The target is LPS export ABC transporter periplasmic protein LptC, from Saprospiraceae.

Target sequence: MWRIILIIFIFASCDKEVKKISETDASNLVDKELLKNIDLVYTDSGKIILRIIAPEMLRSAKGNQTQDEFRKGITATFYNNGILSNTLTANYANRITEEGKTFLSDQVVLKNPKGEKLETAELTWDERNGRVSTDKFVRLSRAEEIVQGYGFESDQNFLKGVIRSIEATFPAKKIMSEEIK

Starting minibinder: SNLPLLNMEQYLQIMKQYMDGNDMLAEQIMEIKRKYPDPEEAQRLADEAKDNFVRTTEKAFKDQGINVKLEAIEADGFLWLKVLVLAPVEFQ

A model of the two together, with the target as the first chain:
Amino acid sequence: MWRIILIIFIFASCDKEVKKISETDASNLVDKELLKNIDLVYTDSGKIILRIIAPEMLRSAKGNQTQDEFRKGITATFYNNGILSNTLTANYANRITEEGKTFLSDQVVLKNPKGEKLETAELTWDERNGRVSTDKFVRLSRAEEIVQGYGFESDQNFLKGVIRSIEATFPAKKIMSEEIK
Amino acid sequence: SNLPLLNMEQYLQIMKQYMDGNDMLAEQIMEIKRKYPDPEEAQRLADEAKDNFVRTTEKAFKDQGINVKLEAIEADGFLWLKVLVLAPVEFQ
Repeated sequence: MWRIILIIFIFASCDKEVKKISETDASNLVDKELLKNIDLVYTDSGKIILRIIAPEMLRSAKGNQTQDEFRKGITATFYNNGILSNTLTANYANRITEEGKTFLSDQVVLKNPKGEKLETAELTWDERNGRVSTDKFVRLSRAEEIVQGYGFESDQNFLKGVIRSIEATFPAKKIMSEEIK
Repeated sequence: SNLPLLNMEQYLQIMKQYMDGNDMLAEQIMEIKRKYPDPEEAQRLADEAKDNFVRTTEKAFKDQGINVKLEAIEADGFLWLKVLVLAPVEFQ
């Protein structure tokens, strides 16, 4: 059973720029912390396993839960035995720390160094089990084929995956001629 | 019943068979429409050809242990084959 020991190193690169909580909704800002220029590196036994890069992360506490929102996008790079295995990108993510889960949405892409990619509207990353999944439509692009379907699950390194319900539409040749006249 | 897990190679082989069969059905429909000038009779015979293709193909895959659902759709002057594979497909 693989246990990923996440040693969270927060590189808040503060270039003298003061993080301003300006004239937005003050009631929401009391419980929130905005961090910019996120570059988080996670290691296991001295080898990199994950790198998270994002322009910003909005951390908020609500009840017993801490939420980390990536409202301007996120890039998660996964490493298998120190070697880049997969890049996961999305325009939005929300991490619930206590569940060890990240919910990604808006143009979610998994891509490996071979140029194979999986695209979907939503993806759940279960950090504790090292799994990614969605029940939504997915498009898998490989060197010589495109496969589409509903439902996907994989390891976070994108080494082996399953598409649950493949749907394909094949155009045949034209079966009707338009008559001129 | 338990649906088998397909690998990507098995899926691609299945889809290649469908592409070949789809071309044959399209040729059959074109011949029907050329041979029968009455549009209603031609369309009835084309619909029968589509139904026969769907039933025969679904049965052939079921005999191989693979459940699929097919639709043969005439749209915009083309024949389209829509395939839903009712088994999970694994890839690496």

Nothing here is measured: every structure and every effect on binding comes from a prediction model.

## Candidate 1: Q92P

The binder's last residue, Gln92, rests against target Lys160 and hydrogen-bonds through its backbone to target Arg142. Between the starting design and the Q92P variant, neither is predicted to be the better binder. Proline only grazes target Glu116, Arg142 and Leu159, so the glutamine's contacts probably count for little. Gln92 stays.

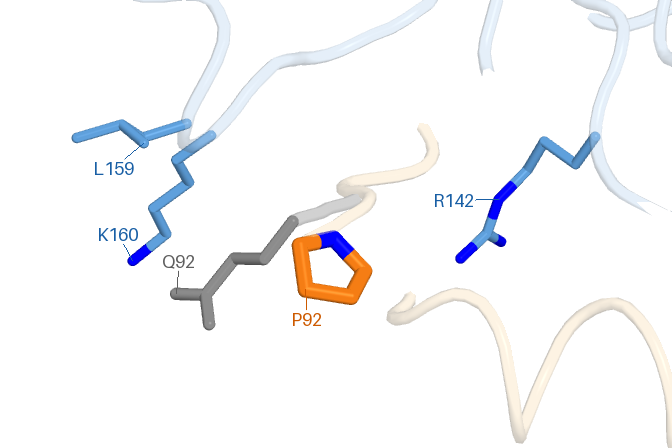
Q92P beside target Arg142, Leu159 and Lys160, with the old side chain gray, the new one orange and target residues blue. Each close-up shows one of several predicted models, with close polar atoms joined by dashes; the text goes by what most predictions agree on, which may be fewer bonds.

## Candidate 2: L79I+F91Y

Leu79, in the binder's second strand, touches target Ala172 and Ile175. Phe91, in the third, sits among target Leu140, Phe152, Phe158 and Gly161 to Ile163. Where L79I+F91Y is made, predicted affinity slips, and both edits are dropped. The complex is too uncertain to read contacts from. A hydroxyl may be unwelcome in that greasy pocket, but either edit could be responsible.

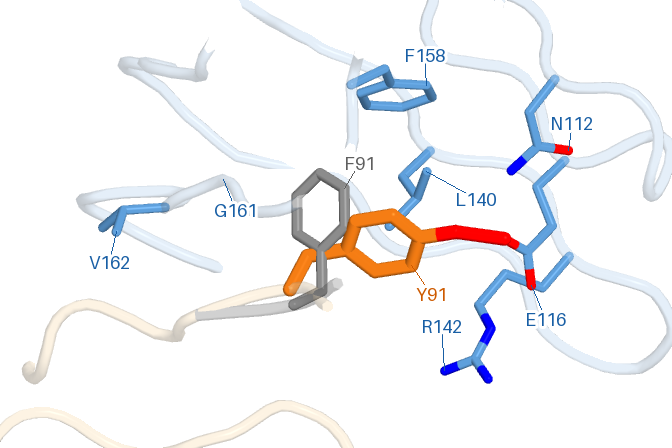
F91Y among target residues including Leu140, Phe158 and Val162.

## Candidate 3: F91A

This edit trims the ring in that same pocket to a methyl group. Modelled binding deteriorates, so Phe91 stays. No reliable pose emerges, but alanine would presumably leave the hydrophobic pocket mostly empty.

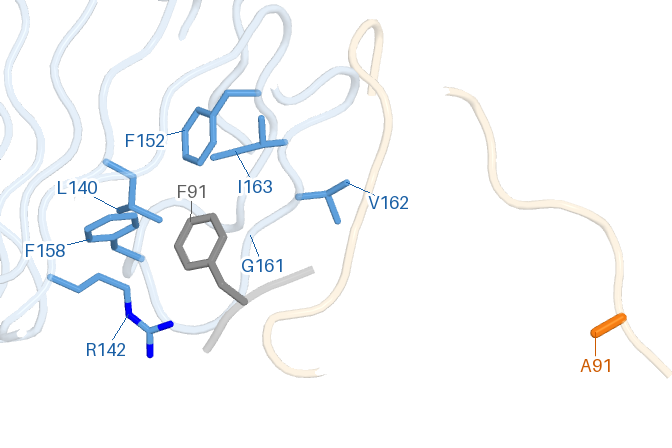
F91A laid onto the earlier design's pose, near target Leu140, Phe152, Phe158 and Ile163.

## Candidate 4: Y11E

Tyr11, on the binder's first helix, leans on target Ile166. Under Y11E, interaction with the target is predicted to be disfavoured, and the edit is dropped. The binder cannot be placed with confidence, though a charged carboxylate is probably a poor substitute for a ring against isoleucine.

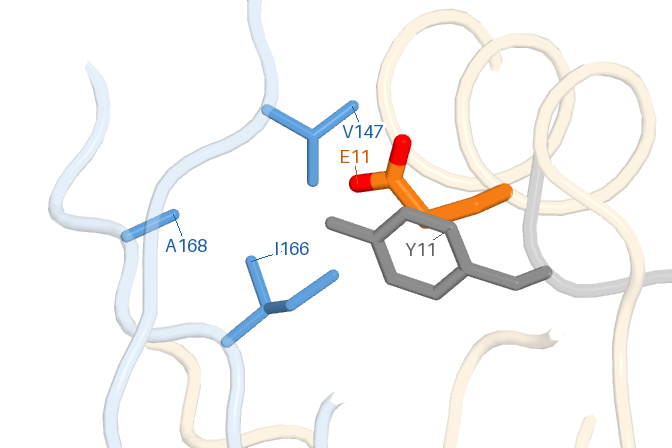
Y11E near target Val147, Ile166 and Ala168.

## Candidate 5: V85L

Val85, in the binder's second strand, meets target Ile166 with both its side chain and a backbone hydrogen bond. Of the starting design and the V85L variant, the better predicted binder is the variant, which becomes the best design so far.

Leu85 keeps the backbone bond but not the packing. Binder Pro88 gains contact with target Arg164, while binder Met8 and Ile29 lose target Val147 and Ile175, respectively. These shifts do not clearly explain the gain.

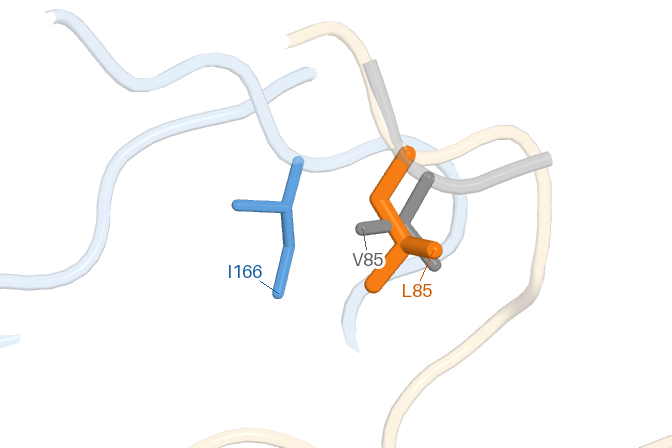
V85L beside target Ile166.

## Candidate 6: L12R+D76G

In the best design so far, neither helix residue Leu12 nor loop residue Asp76 holds a steady target contact. With L12R+D76G, predicted affinity climbs, and both edits carry forward.

Arg12 forms a salt bridge with target Glu145, although it also approaches the like charge of target Arg142. Gly76 makes no steady contact, and binder Ile29 regains target Ile175. The bridge may help, or glycine may ease the loop's turn; this candidate cannot separate the two.

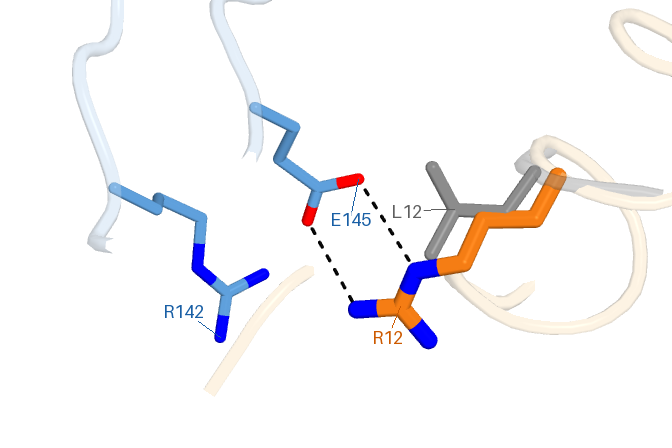
L12R beside target Arg142 and Glu145.

## Candidate 7: F78Q

Phe78, at the start of the binder's second strand, lies against target Lys173 and Lys174. Modelled binding after F78Q improves greatly, and the edit is kept.

Gln78 touches target Ile175, and the neighbourhood rearranges. Binder Ile29, Glu74 and Gly77 let go of Ile175, binder Ala26 and Ile29 meet target Met176, and binder Asp23 hydrogen-bonds to the backbone of target Lys173. A flexible polar side chain may suit this lysine-bearing loop better, letting it settle against the helix.

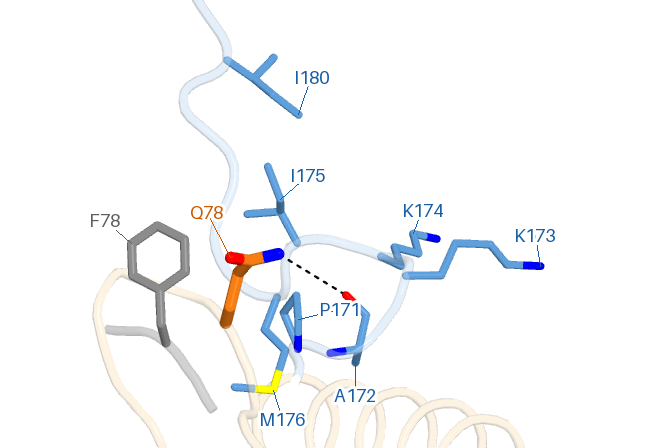
F78Q along target Pro171 to Met176.

## Candidate 8: N22L+A87N

Asn22, on the binder's first helix, only brushes target Phe170, Pro171 and Ala172, while loop residue Ala87 skims target Ile163 and Arg164. Under N22L+A87N, interaction is predicted to be favoured, and both edits stay.

Leu22 packs against Phe170 and Ala172, Asn87 remains at the fringe, and binder Glu90 gains a salt bridge with target Lys160. Covering a nonpolar patch with leucine is a plausible reason, though neither edit is tested alone.

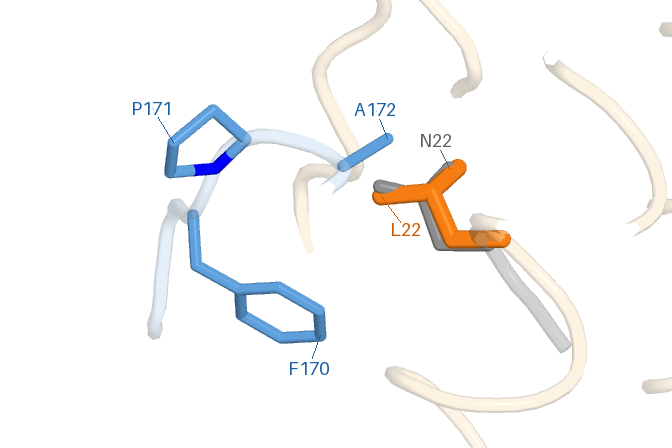
N22L beside target Phe170, Pro171 and Ala172.

## Candidate 9: L79V

Binder Leu79 now touches target Met176 and pairs its backbone with target Ala172. Between the best design so far and the L79V variant, the prediction favours neither, so leucine stays. Valine keeps both contacts, although binder Ala26 loses Met176. A smaller hydrophobic residue seems sufficient here.

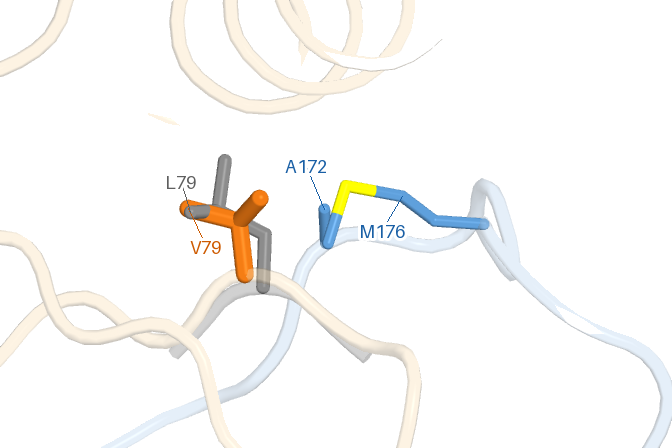
L79V near target Ala172 and Met176.

## Candidate 10: D23Y

Asp23, on the binder's first helix, rests on target Lys173 and hydrogen-bonds to its backbone. With D23Y, predicted affinity falls, and the edit is dropped.

Tyrosine hardly reaches Lys173. Binder Glu27 loses its salt bridge with target Lys174, binder Ala26 loses target Met176, and several contacts with target Ile175 return. The small, acidic aspartate probably helps hold this positively charged loop in place.

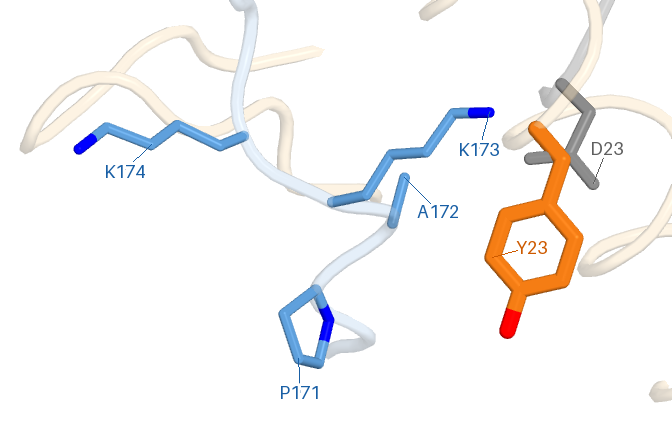
D23Y beside target Pro171 to Lys174.

## Candidate 11: Y18L

Tyr18, on the same helix, packs against target Phe170. After Y18L, computed binding improves, making this the best design so far. Leu18 only grazes Phe170, binder Val83 gains packing with target Ala168, and the salt bridge from binder Glu90 to target Lys160 disappears. A smaller side chain may let the strands sit closer, but the contacts give no clear answer.

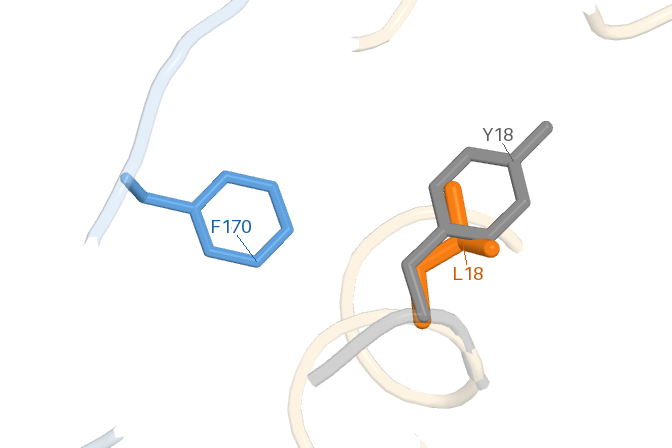
Y18L beside target Phe170.

## Candidate 12: M19Y+K82Y

Binder helix residue Met19 also touches target Phe170, while Lys82, in the second strand, skims target Glu167 to Thr169. Under M19Y+K82Y, the predicted interaction is essentially unaffected, and neither edit is kept. Tyr19 still meets Phe170, and Tyr82 packs against Glu167 and hydrogen-bonds to it. That bond may merely replace one with water, or the edits may offset each other.

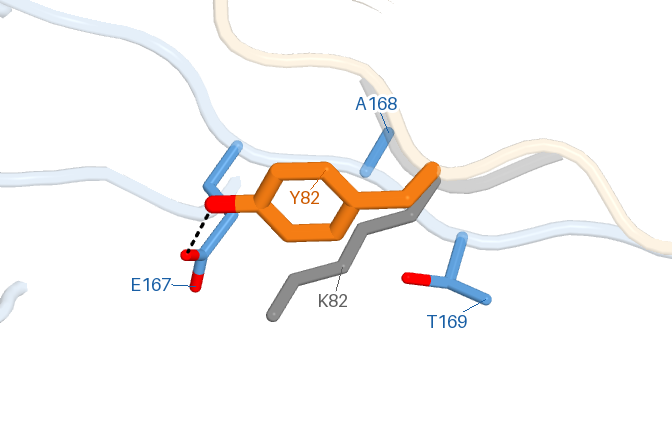
K82Y beside target Glu167, Ala168 and Thr169.

## Candidate 13: L84P

Leu84, in the binder's second strand, makes only light contact with target Ser165 to Glu167. Of the best design so far and the L84P variant, the former is by far the better predicted binder, and it stays.

Pro84 grazes target Ile166, and the helix contacts shift: binder Tyr11 and Met15 lose target Ile166 and Phe170, while binder Met8 meets target Arg142, Glu145 and Val147. Proline lacks a backbone NH and fits strands poorly, so it probably distorts the strand that pairs with the target.

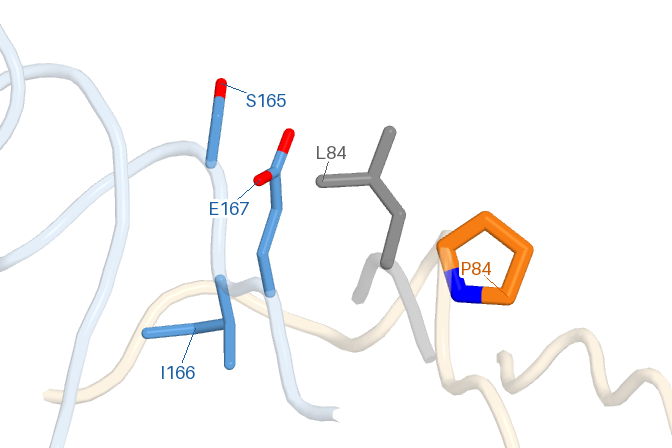
L84P opposite target Ser165, Ile166 and Glu167.

## Candidate 14: L84Y

The same lightly engaged leucine now becomes tyrosine. Predicted affinity is preserved, and Leu84 stays. Tyr84 lies against target Glu167, and binder Tyr11 picks up target Val147. Position 84 appears to need a strand-compatible residue more than extra contact.

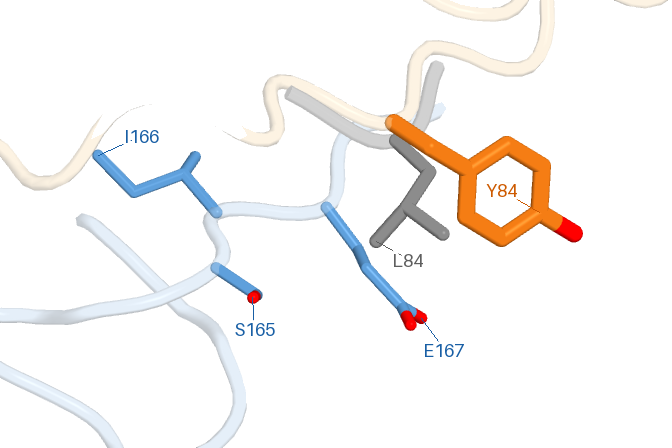
L84Y opposite target Ser165, Ile166 and Glu167.

## Candidate 15: W80Y+V83M

In the same binder strand, Trp80 covers target Thr169 to Pro171, and Val83 touches target Ala168 and Phe170. After W80Y+V83M, modelled binding remains comparable, and neither edit carries forward.

Tyr80 retains only Pro171, and Met83 only its backbone bond to Ala168. Binder Leu18 and Gln78 gain contact with Phe170 and Pro171, respectively, which may compensate.

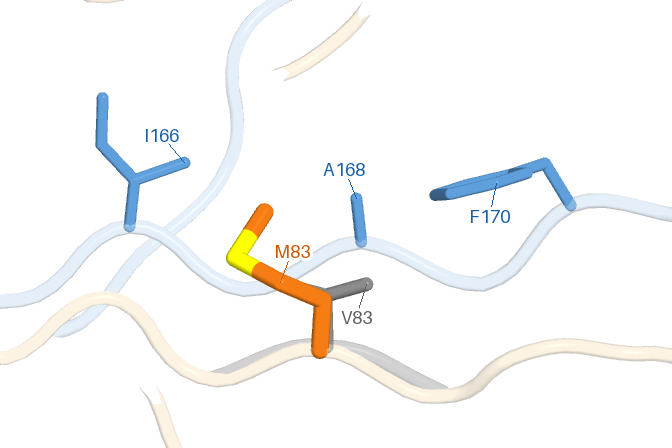
V83M near target Ile166, Ala168 and Phe170.

## What this target wants

The best design overall is candidate 11, which carries L12R+Y18L+N22L+D76G+F78Q+V85L+A87N. It is predicted to bind far better than the start, with a confidently modelled interface.

Final sequence: SNLPLLNMEQYRQIMKQLMDGLDMLAEQIMEIKRKYPDPEEAQRLADEAKDNFVRTTEKAFKDQGINVKLEAIEAGGQLWLKVLLLNPVEFQ

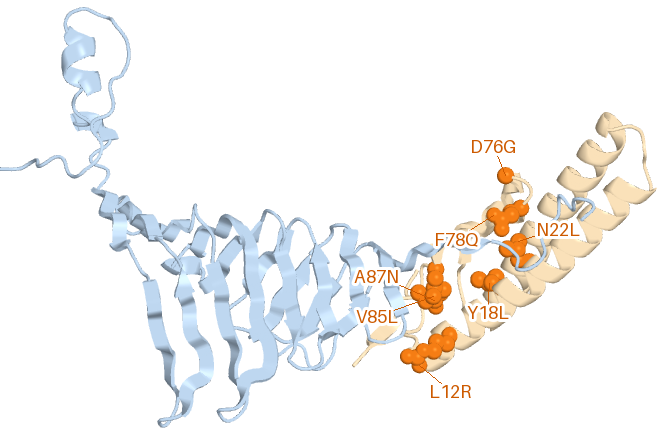
The final complex, with the target pale blue, the binder pale orange and side chains that differ from the start as orange spheres.

The predictions favour a binder that pairs backbones with the target: binder positions 79, 81, 83 and 85 bond to target Ala172, Phe170, Ala168 and Ile166, and positions 89 and 91 to target Ile163 and Gly161. Nonpolar packing surrounds this pairing, with binder Phe91 in the hydrophobic pocket, Tyr11 on target Ile166, and Met15, Met19 and Leu22 around target Phe170. Leucine is preferred to tyrosine at binder position 18 and to valine at 85.

Near the target's Lys173 to Met176 loop, the predictions favour glutamine at binder position 78 and aspartate at 23, with nonpolar residues receiving Met176. Binder Arg12 complements target Glu145, though it, like Leu22, is tested only as part of a pair.

The edits to avoid, by these predictions, are proline in the pairing strand above all, then alanine at 91, glutamate at 11 and tyrosine at 23.